The target is a cupin type-1 domain-containing protein from Actinomycetes.

Target sequence: MEAVALPGGGSFLLLEDSENSEGLFGANRLVLAAGANGTRPHHHTKSTEIFYVLDGTMEFLVDGELSSVRKGGLVVVPPGTVHAFGASADGPAEFFAVLTPGIVRFEYFRQLGRIARGEAEWDSMDELHDRFDVHFDGDPEWR

Starting minibinder sequence: MKLVNVPENPSPGVKKLLKRAEKFLKKAGEPLYALLLELVGNESEDPDEKINLAVFYERDGRHFVAILFFKNGKIKIRVLQIT

Folding the sequences together gives this model.
């Protein structure tokens, strides 16, 4: 099981790349430090993203609506829907994320890990967004 | 088990997925959610291939997701252990 450190704290656990399921899904577990953001606001054009909270409390922005979601909660983000997420300030959080249909995306997360280790610059992500179906929109100061 | 995005009058394809999921879950574990997913932009002429059912369940303190889908007229199941 591969783990990738995030630039803002926390980590991805890379569970299933889309190729292993012939495009059916991709899946990760994520651990975020207290108050850490997972992503800035963005959308996917092709996949539904499903979040299942495993521990702690997550804050989600989905289509302009903020919510707090505790362990056992499920969040469903359809294609085209702007979303962002992070751990609450009260403590770390862990969640499971599935994209279906899947997109080959492990290399996107590995590049984030290189940035976190000082091995790449943030602008290296500019060429990856279209390839991995991550389209930033909305205010990075979403909470 | 909570049903998510499942209409009150589901299509025959959705009914088949739900029935297959119930059969699977009898031996697999305690159901938590069943989520109907409609695949936007899917160009198949078979309406059944435009839907998936994601079932979250628990067994012995571990969590799983099973995705049920149609392929060539048959229901297939792919299981991922979450924890």
């Amino acid at each position: 099981m591969e783990a990738v450190a995030l630039p803002g704290g926390g980590s991805f656990l890379l569970l299933e790349d889309s190729e292993n399921s012939e495009g059916l899904f991709g899946a990760n577990r994520l651990v975020l430090a207290a108050g850490a953001n997972g992503t800035r606001p963005h959308h996917h054009t092709k996949s539904t993203e499903i979040f299942y909270v495993l521990d702690g409390t997550m804050e989600f922005l989905v289509d302009g609506e903020l919510s707090s979601v505790r362990k056992g909660g499920l969040v469903v983000v359809p294609p085209g829907t702007v979303h962002a997420f992070g751990a609450s300030a009260d403590g770390p959080a862990e969640f499971f994320a599935v994209l279906t249909p899947g997109i080959v995306r492990f290399e996107y997360f590995r590049q984030l890990g290189r940035i976190a280790r000082g091995e790449a610059e943030w602008d290296s992500m500019d060429e990856l967004h279209d390839r991995f179906d991550v389209h930033f929109d909305g205010d990075p100061e979403w909470r | 088990m909570k049903l998510v995005n499942v209409p009150e009058n589901p299509s025959p394809g959705v009914k088949k997925l739900l029935k297959r999921a119930e059969k699977f879950l009898k031996k697999a574990g305690e159901p938590l959610y069943a989520l109907l997913l409609e695949l936007v932009g899917n160009e198949s002429e078979d309406p059944d291939e435009k839907i998936n059912l994601a079932v979250f369940y628990e067994r012995d303190g571990r969590h799983f997701v099973a995705i049920l889908f149609f392929k060539n007229g048959k229901i297939k199941i792919r299981v991922l252990q979450i924890t």

Every verdict on binding came from a predicted interface score, and the structures too were computed, not measured.

The first variant made the swap V65->L in the binder's fourth strand, where valine rested against the target's F96. Predicted binding was stronger, and this variant became the template, the design on which further swaps were made. Leucine kept F96 and also reached the target's V98, while the binder's R78 picked up target F25. The longer side chain probably filled this hydrophobic patch more completely.

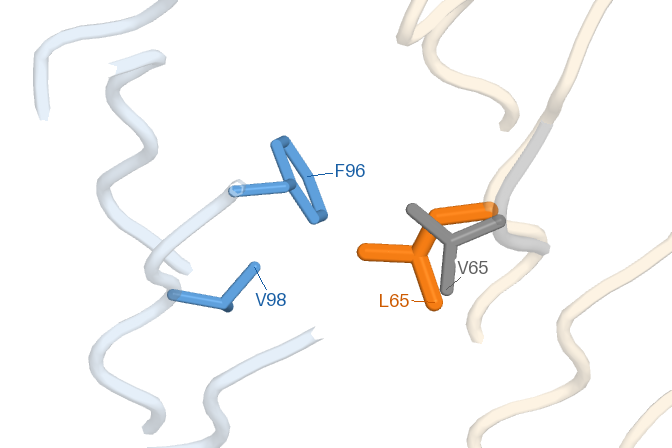
V65->L beside target F96 and V98, with the old side chain in gray, the new one in orange and target residues in blue. Throughout, dashed lines are the polar contacts of just the one model drawn; the description keeps to bonds found in a majority of the models.

Farther along that strand, F69->Y added a hydroxyl to a ring that touched the target's L24. The score was about level, so the template stayed. Tyrosine made the same contact, suggesting that the hydroxyl contributed little.

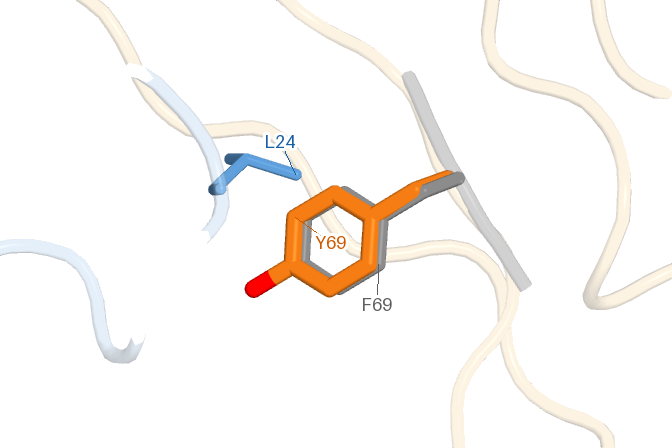
F69->Y next to target L24.

L32->M, Y33->L, L39->E and I82->L came together. Binder L32 had grazed target Y52, while Y33 lay against target Y52 and L74 and hydrogen-bonded to the backbone of G72. In the binder's loops, L39 met target P101, and I82 met target L54 and F96 while its backbone bonded to R29. The set was predicted to destabilize the complex severely. The binder could not be placed reliably, and no single swap could be blamed.

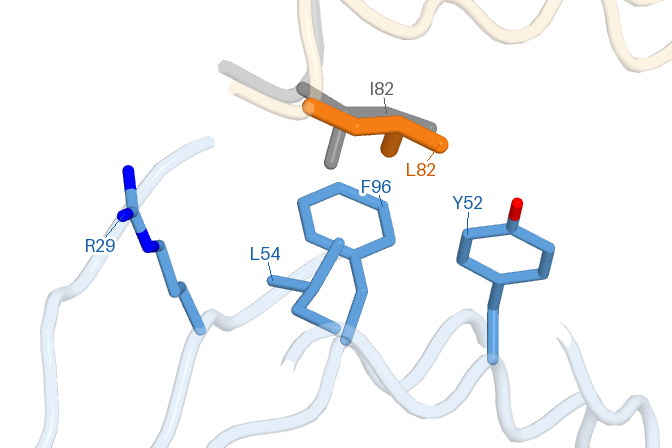
I82->L with target R29, Y52, L54 and F96.

L65->G removed the side chain that spanned the target's F96 and V98. The result was a predicted loss. Glycine made no lasting contact, and amid other shifts, binder F56 lost target Y52 and binder L80 lost target F96. A cavity and a more flexible strand may have unsettled the neighbors.

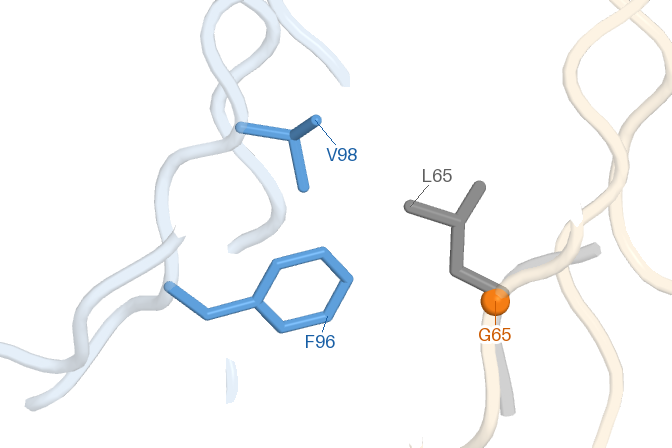
L65->G opposite target F96 and V98.

E43->K reversed the charge of a binder loop residue that had no regular partner on the target. Predicted binding was essentially unchanged. Lysine found no partner either, which likely explained the indifference.

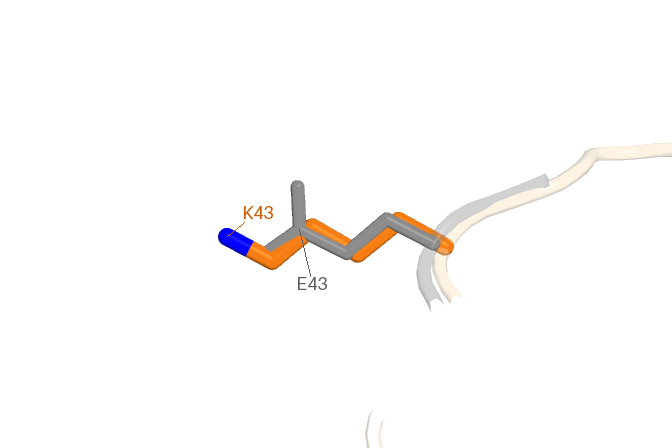
E43->K, with no target residue near enough to draw.

In the binder's second strand, L37->F replaced a leucine nestled against the target's T48, I50 and T100. This variant was inferior by the score. Phenylalanine held on to T100 alone, so the rigid ring was probably too bulky to settle where leucine had.

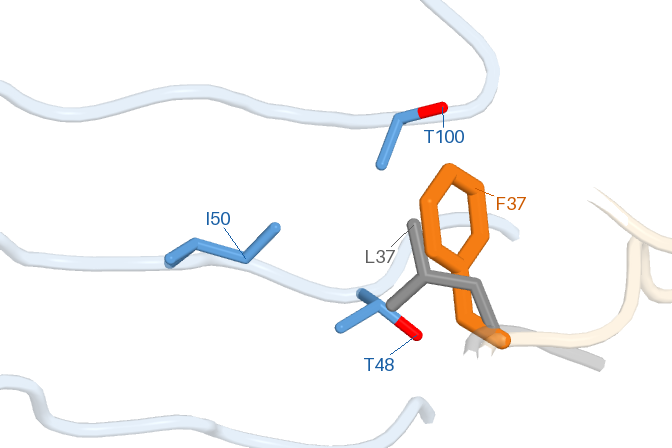
L37->F near target T48, I50 and T100.

Another variant combined V4->A, Y33->Q, L35->W and L80->Y. Binder V4 had brushed target L74 and V76, and Y33 had engaged target Y52, L74 and G72. L35 had covered target I50 and V76, and L80, in the fifth strand, target F25 and F96. Predicted binding was far weaker. On the target, alanine touched nothing consistently, glutamine kept only L74, tryptophan kept only V76, and tyrosine traded F25 for A27 and a hydrogen bond to E16. New polar bonding apparently could not offset the disturbed hydrophobic fit, though the swaps' effects were inseparable.

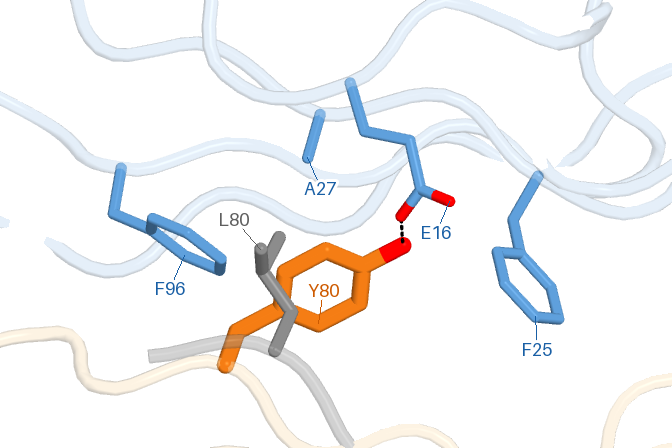
L80->Y among target E16, F25, A27 and F96.

L65->E put an acidic side chain where leucine contacted the target's F96 and V98. The swap was predicted to impair binding. Glutamate still reached F96 but not V98, and burying a charge on this nonpolar surface was probably costly.

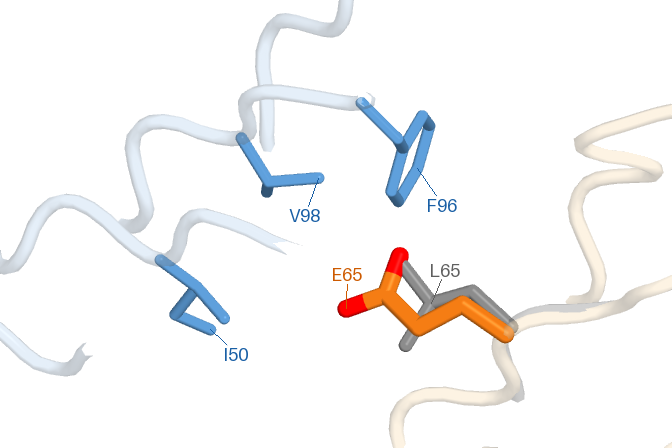
L65->E with target I50, F96 and V98.

Y33->E replaced the second-strand tyrosine that leaned on the target's Y52 and L74 and bonded to G72. A large predicted loss followed. Glutamate retained only L74, and binder F56 and L65 both came away from target F96. Losing the ring, placing a charge beside hydrophobic residues, or both could have been responsible.

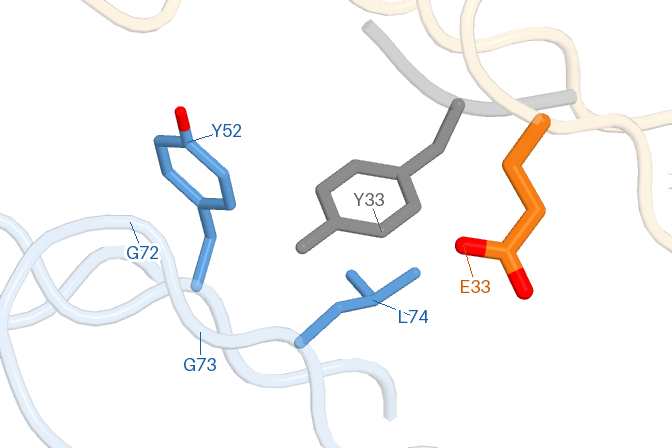
Y33->E alongside target Y52, G72 and L74.

In the fourth strand, H63->V exchanged a histidine that both touched and hydrogen-bonded to the target's Y52. The score hardly moved. Valine stayed against that ring without the hydrogen bond, which therefore seemed dispensable.

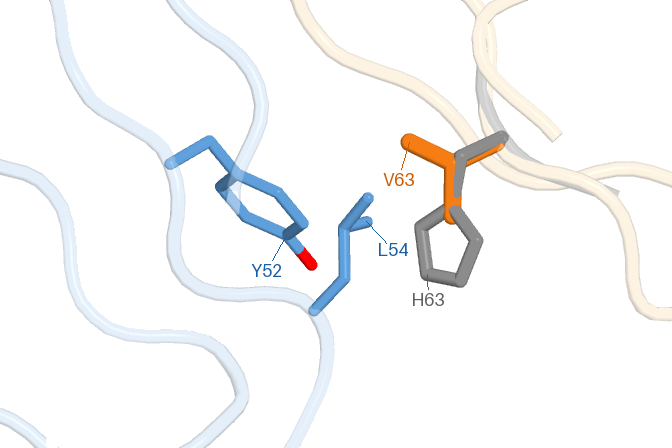
H63->V near target Y52 and L54.

L65->P substituted proline for the leucine lying on the target's F96 and V98. It was predicted to destabilize the complex greatly, and no dependable binding arrangement emerged. Proline lacks a backbone amide hydrogen and restricts backbone angles, so it likely distorted the strand itself.

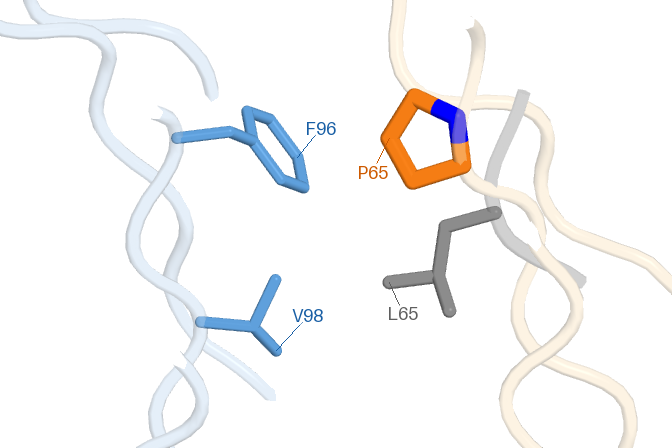
L65->P with target F96 and V98.

L35->V shortened a second-strand side chain that sat on the target's I50 and V76. The swap was predicted to improve binding and joined L65 in the template. Valine touched the same residues, so contacts alone did not explain the gain. Its branching close to the backbone suits strands and may have helped.

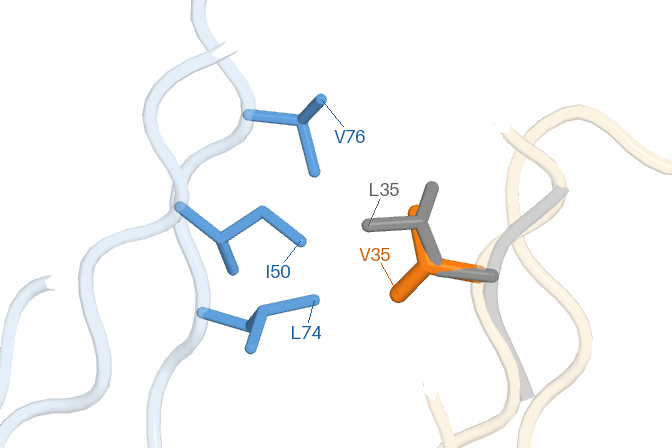
L35->V facing target I50, L74 and V76.

Next came L32->A, Y33->F, L80->K and I82->G. Binder L32 had skimmed target Y52, and Y33 had met target Y52, L74 and G72. L80 had rested on target F25 and F96, and I82 on target L54 and F96, with a backbone bond to R29. The variant was far inferior by the score. Alanine still skimmed Y52, and phenylalanine lost only the G72 bond. Lysine turned to target L15 and a salt bridge with E16, while glycine kept just the R29 bond. Uncovering the patch around F96 was a plausible cause, though no swap was isolated.

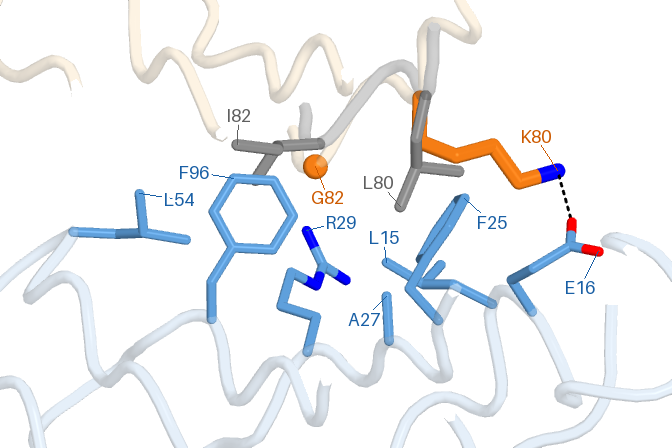
L80->K and I82->G with target residues including E16, F25, R29, L54 and F96.

V14->A trimmed a residue in the binder's first helix that made no sustained contact with the target. There was no clear predicted gain or loss. Alanine also stayed out of the interface, and the helix presumably tolerated it.

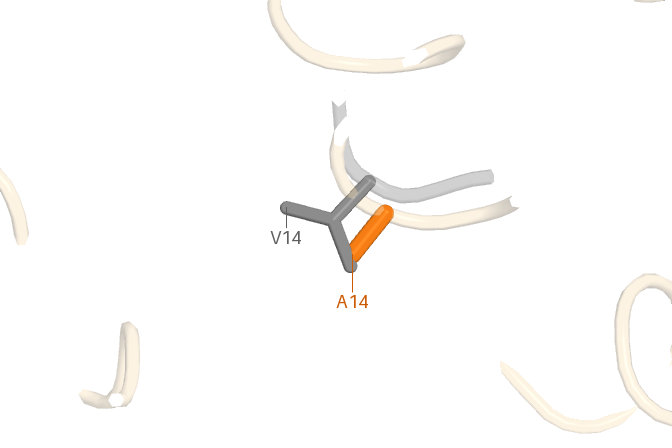
V14->A, with no target residue within drawing range.

H63->L revisited the histidine hydrogen-bonded to the target's Y52. Predicted binding stayed about the same, and the template kept histidine. Leucine lay against that tyrosine, as binder L32 now did too. As with valine, nonpolar contact appeared to be enough.

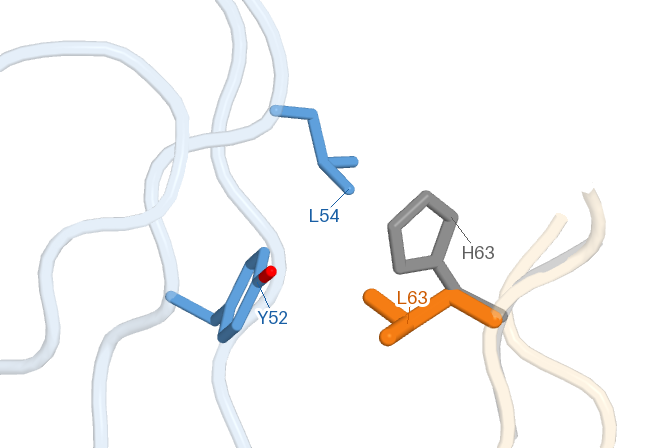
H63->L beside target Y52 and L54.

L32->D, I67->A, L80->F and I82->R were tried as a group. Binder L32 had been at the edge of target Y52, and I67, in the fourth strand, had contacted target L24 and F25. Between them, L80 and I82 had covered target F25, L54 and F96, with I82 also bonding to R29. The combination was predicted to impair binding badly, and the model gave no trustworthy placement. New charges and altered sizes on a hydrophobic face may have added up, but individual effects were unknown.

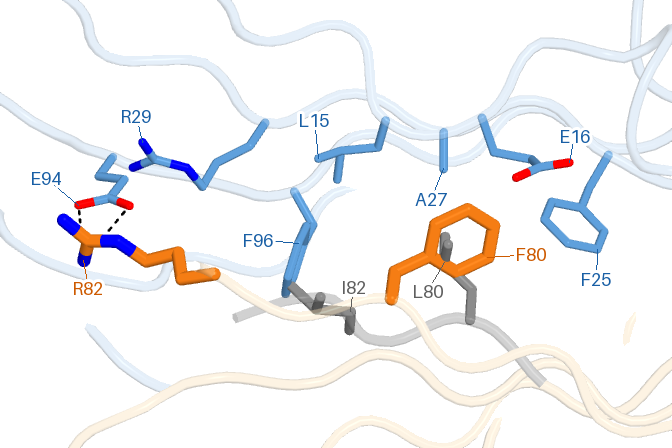
L80->F and I82->R with target residues including F25, R29, E94 and F96.

F69->W enlarged the ring next to the target's L24. The variant scored much like the template and was not kept. Tryptophan still touched only L24, suggesting room for a larger ring but no reward for it.

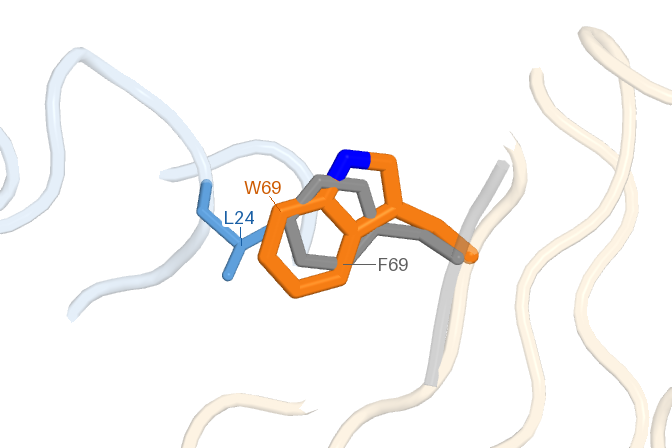
F69->W beside target L24.

Y33->N, L37->V, H63->L and F69->Y formed another set. Binder Y33 had contacted target Y52, L74 and G72, and L37 target T48, I50 and T100. H63 had bonded to target Y52, and F69 had touched target L24. Together the swaps were predicted to stabilize the complex, and all entered the template. On the target, asparagine kept only L74, valine kept T48 and T100, leucine lay on Y52 and tyrosine on L24.

These sparser contacts did not explain the gain. The swaps at 63 and 69 had been neutral alone, hinting at 33, 37 or a joint effect. Tyrosine at 33 was evidently not essential in this setting, which made charge a likelier reason for glutamate's poor showing there.

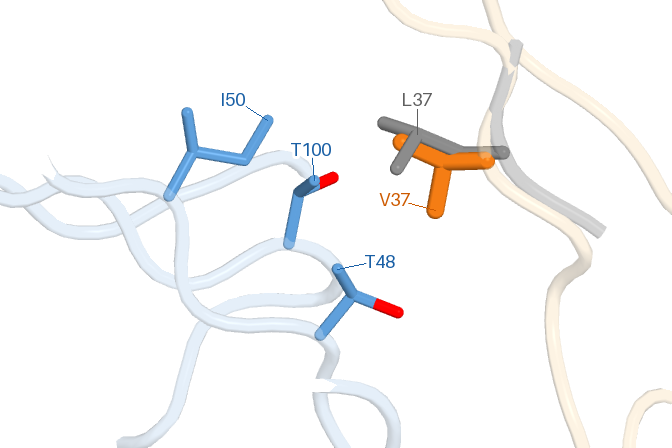
L37->V with target T48, I50 and T100.

In the binder's third strand, N52->F replaced an asparagine that, in this template, hydrogen-bonded to the target's T100. Predicted binding was weaker. Phenylalanine touched target L24 and T100 without that bond, while binder L65, R78 and L80 lost target V98, L24 and F25, respectively. The ring probably both removed a useful polar link and nudged the surfaces apart.

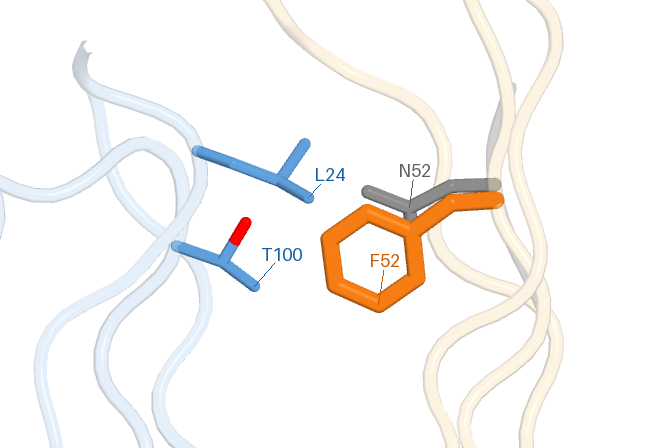
N52->F near target L24 and T100.

The best design overall carried Y33->N, L35->V, L37->V, H63->L, V65->L and F69->Y. It was far superior to the start by the score, and its interface was predicted with confidence.

Final sequence: MKLVNVPENPSPGVKKLLKRAEKFLKKAGEPLNAVLVELVGNESEDPDEKINLAVFYERDGRLFLAILYFKNGKIKIRVLQIT

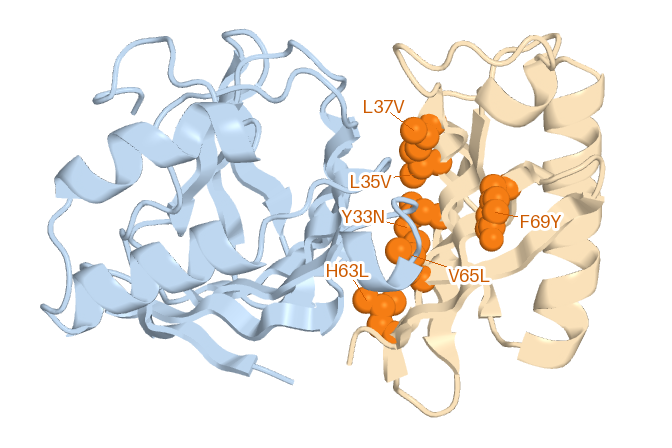
The whole final complex, with the target in pale blue, the binder in pale orange and side chains that differ from the start as orange spheres.

For this target, the predictions favored a mostly hydrophobic sheet with carefully sized side chains. Leucine did best of the residues tried at binder position 65, opposite target F96 and V98. Valine was preferred at 35, against target I50 and V76, and was accepted at 37. Binder F56, I67, L80 and I82 covered the surrounding nonpolar surface, although none was tested alone. The modelled polar links ran from binder N52 to target T100, K71 to target E22, R78 to target E16 and N20, and the I82 backbone to target R29.

Binder position 63 accepted histidine, valine or leucine, 69 accepted each aromatic ring tried, and 33 could be tyrosine or, alongside other swaps, asparagine. The predictions argued against glutamate at 33 or 65, glycine or proline at 65, and phenylalanine at 37 or 52. They also favored leaving L80 and I82 in place, though that evidence came only from combined swaps.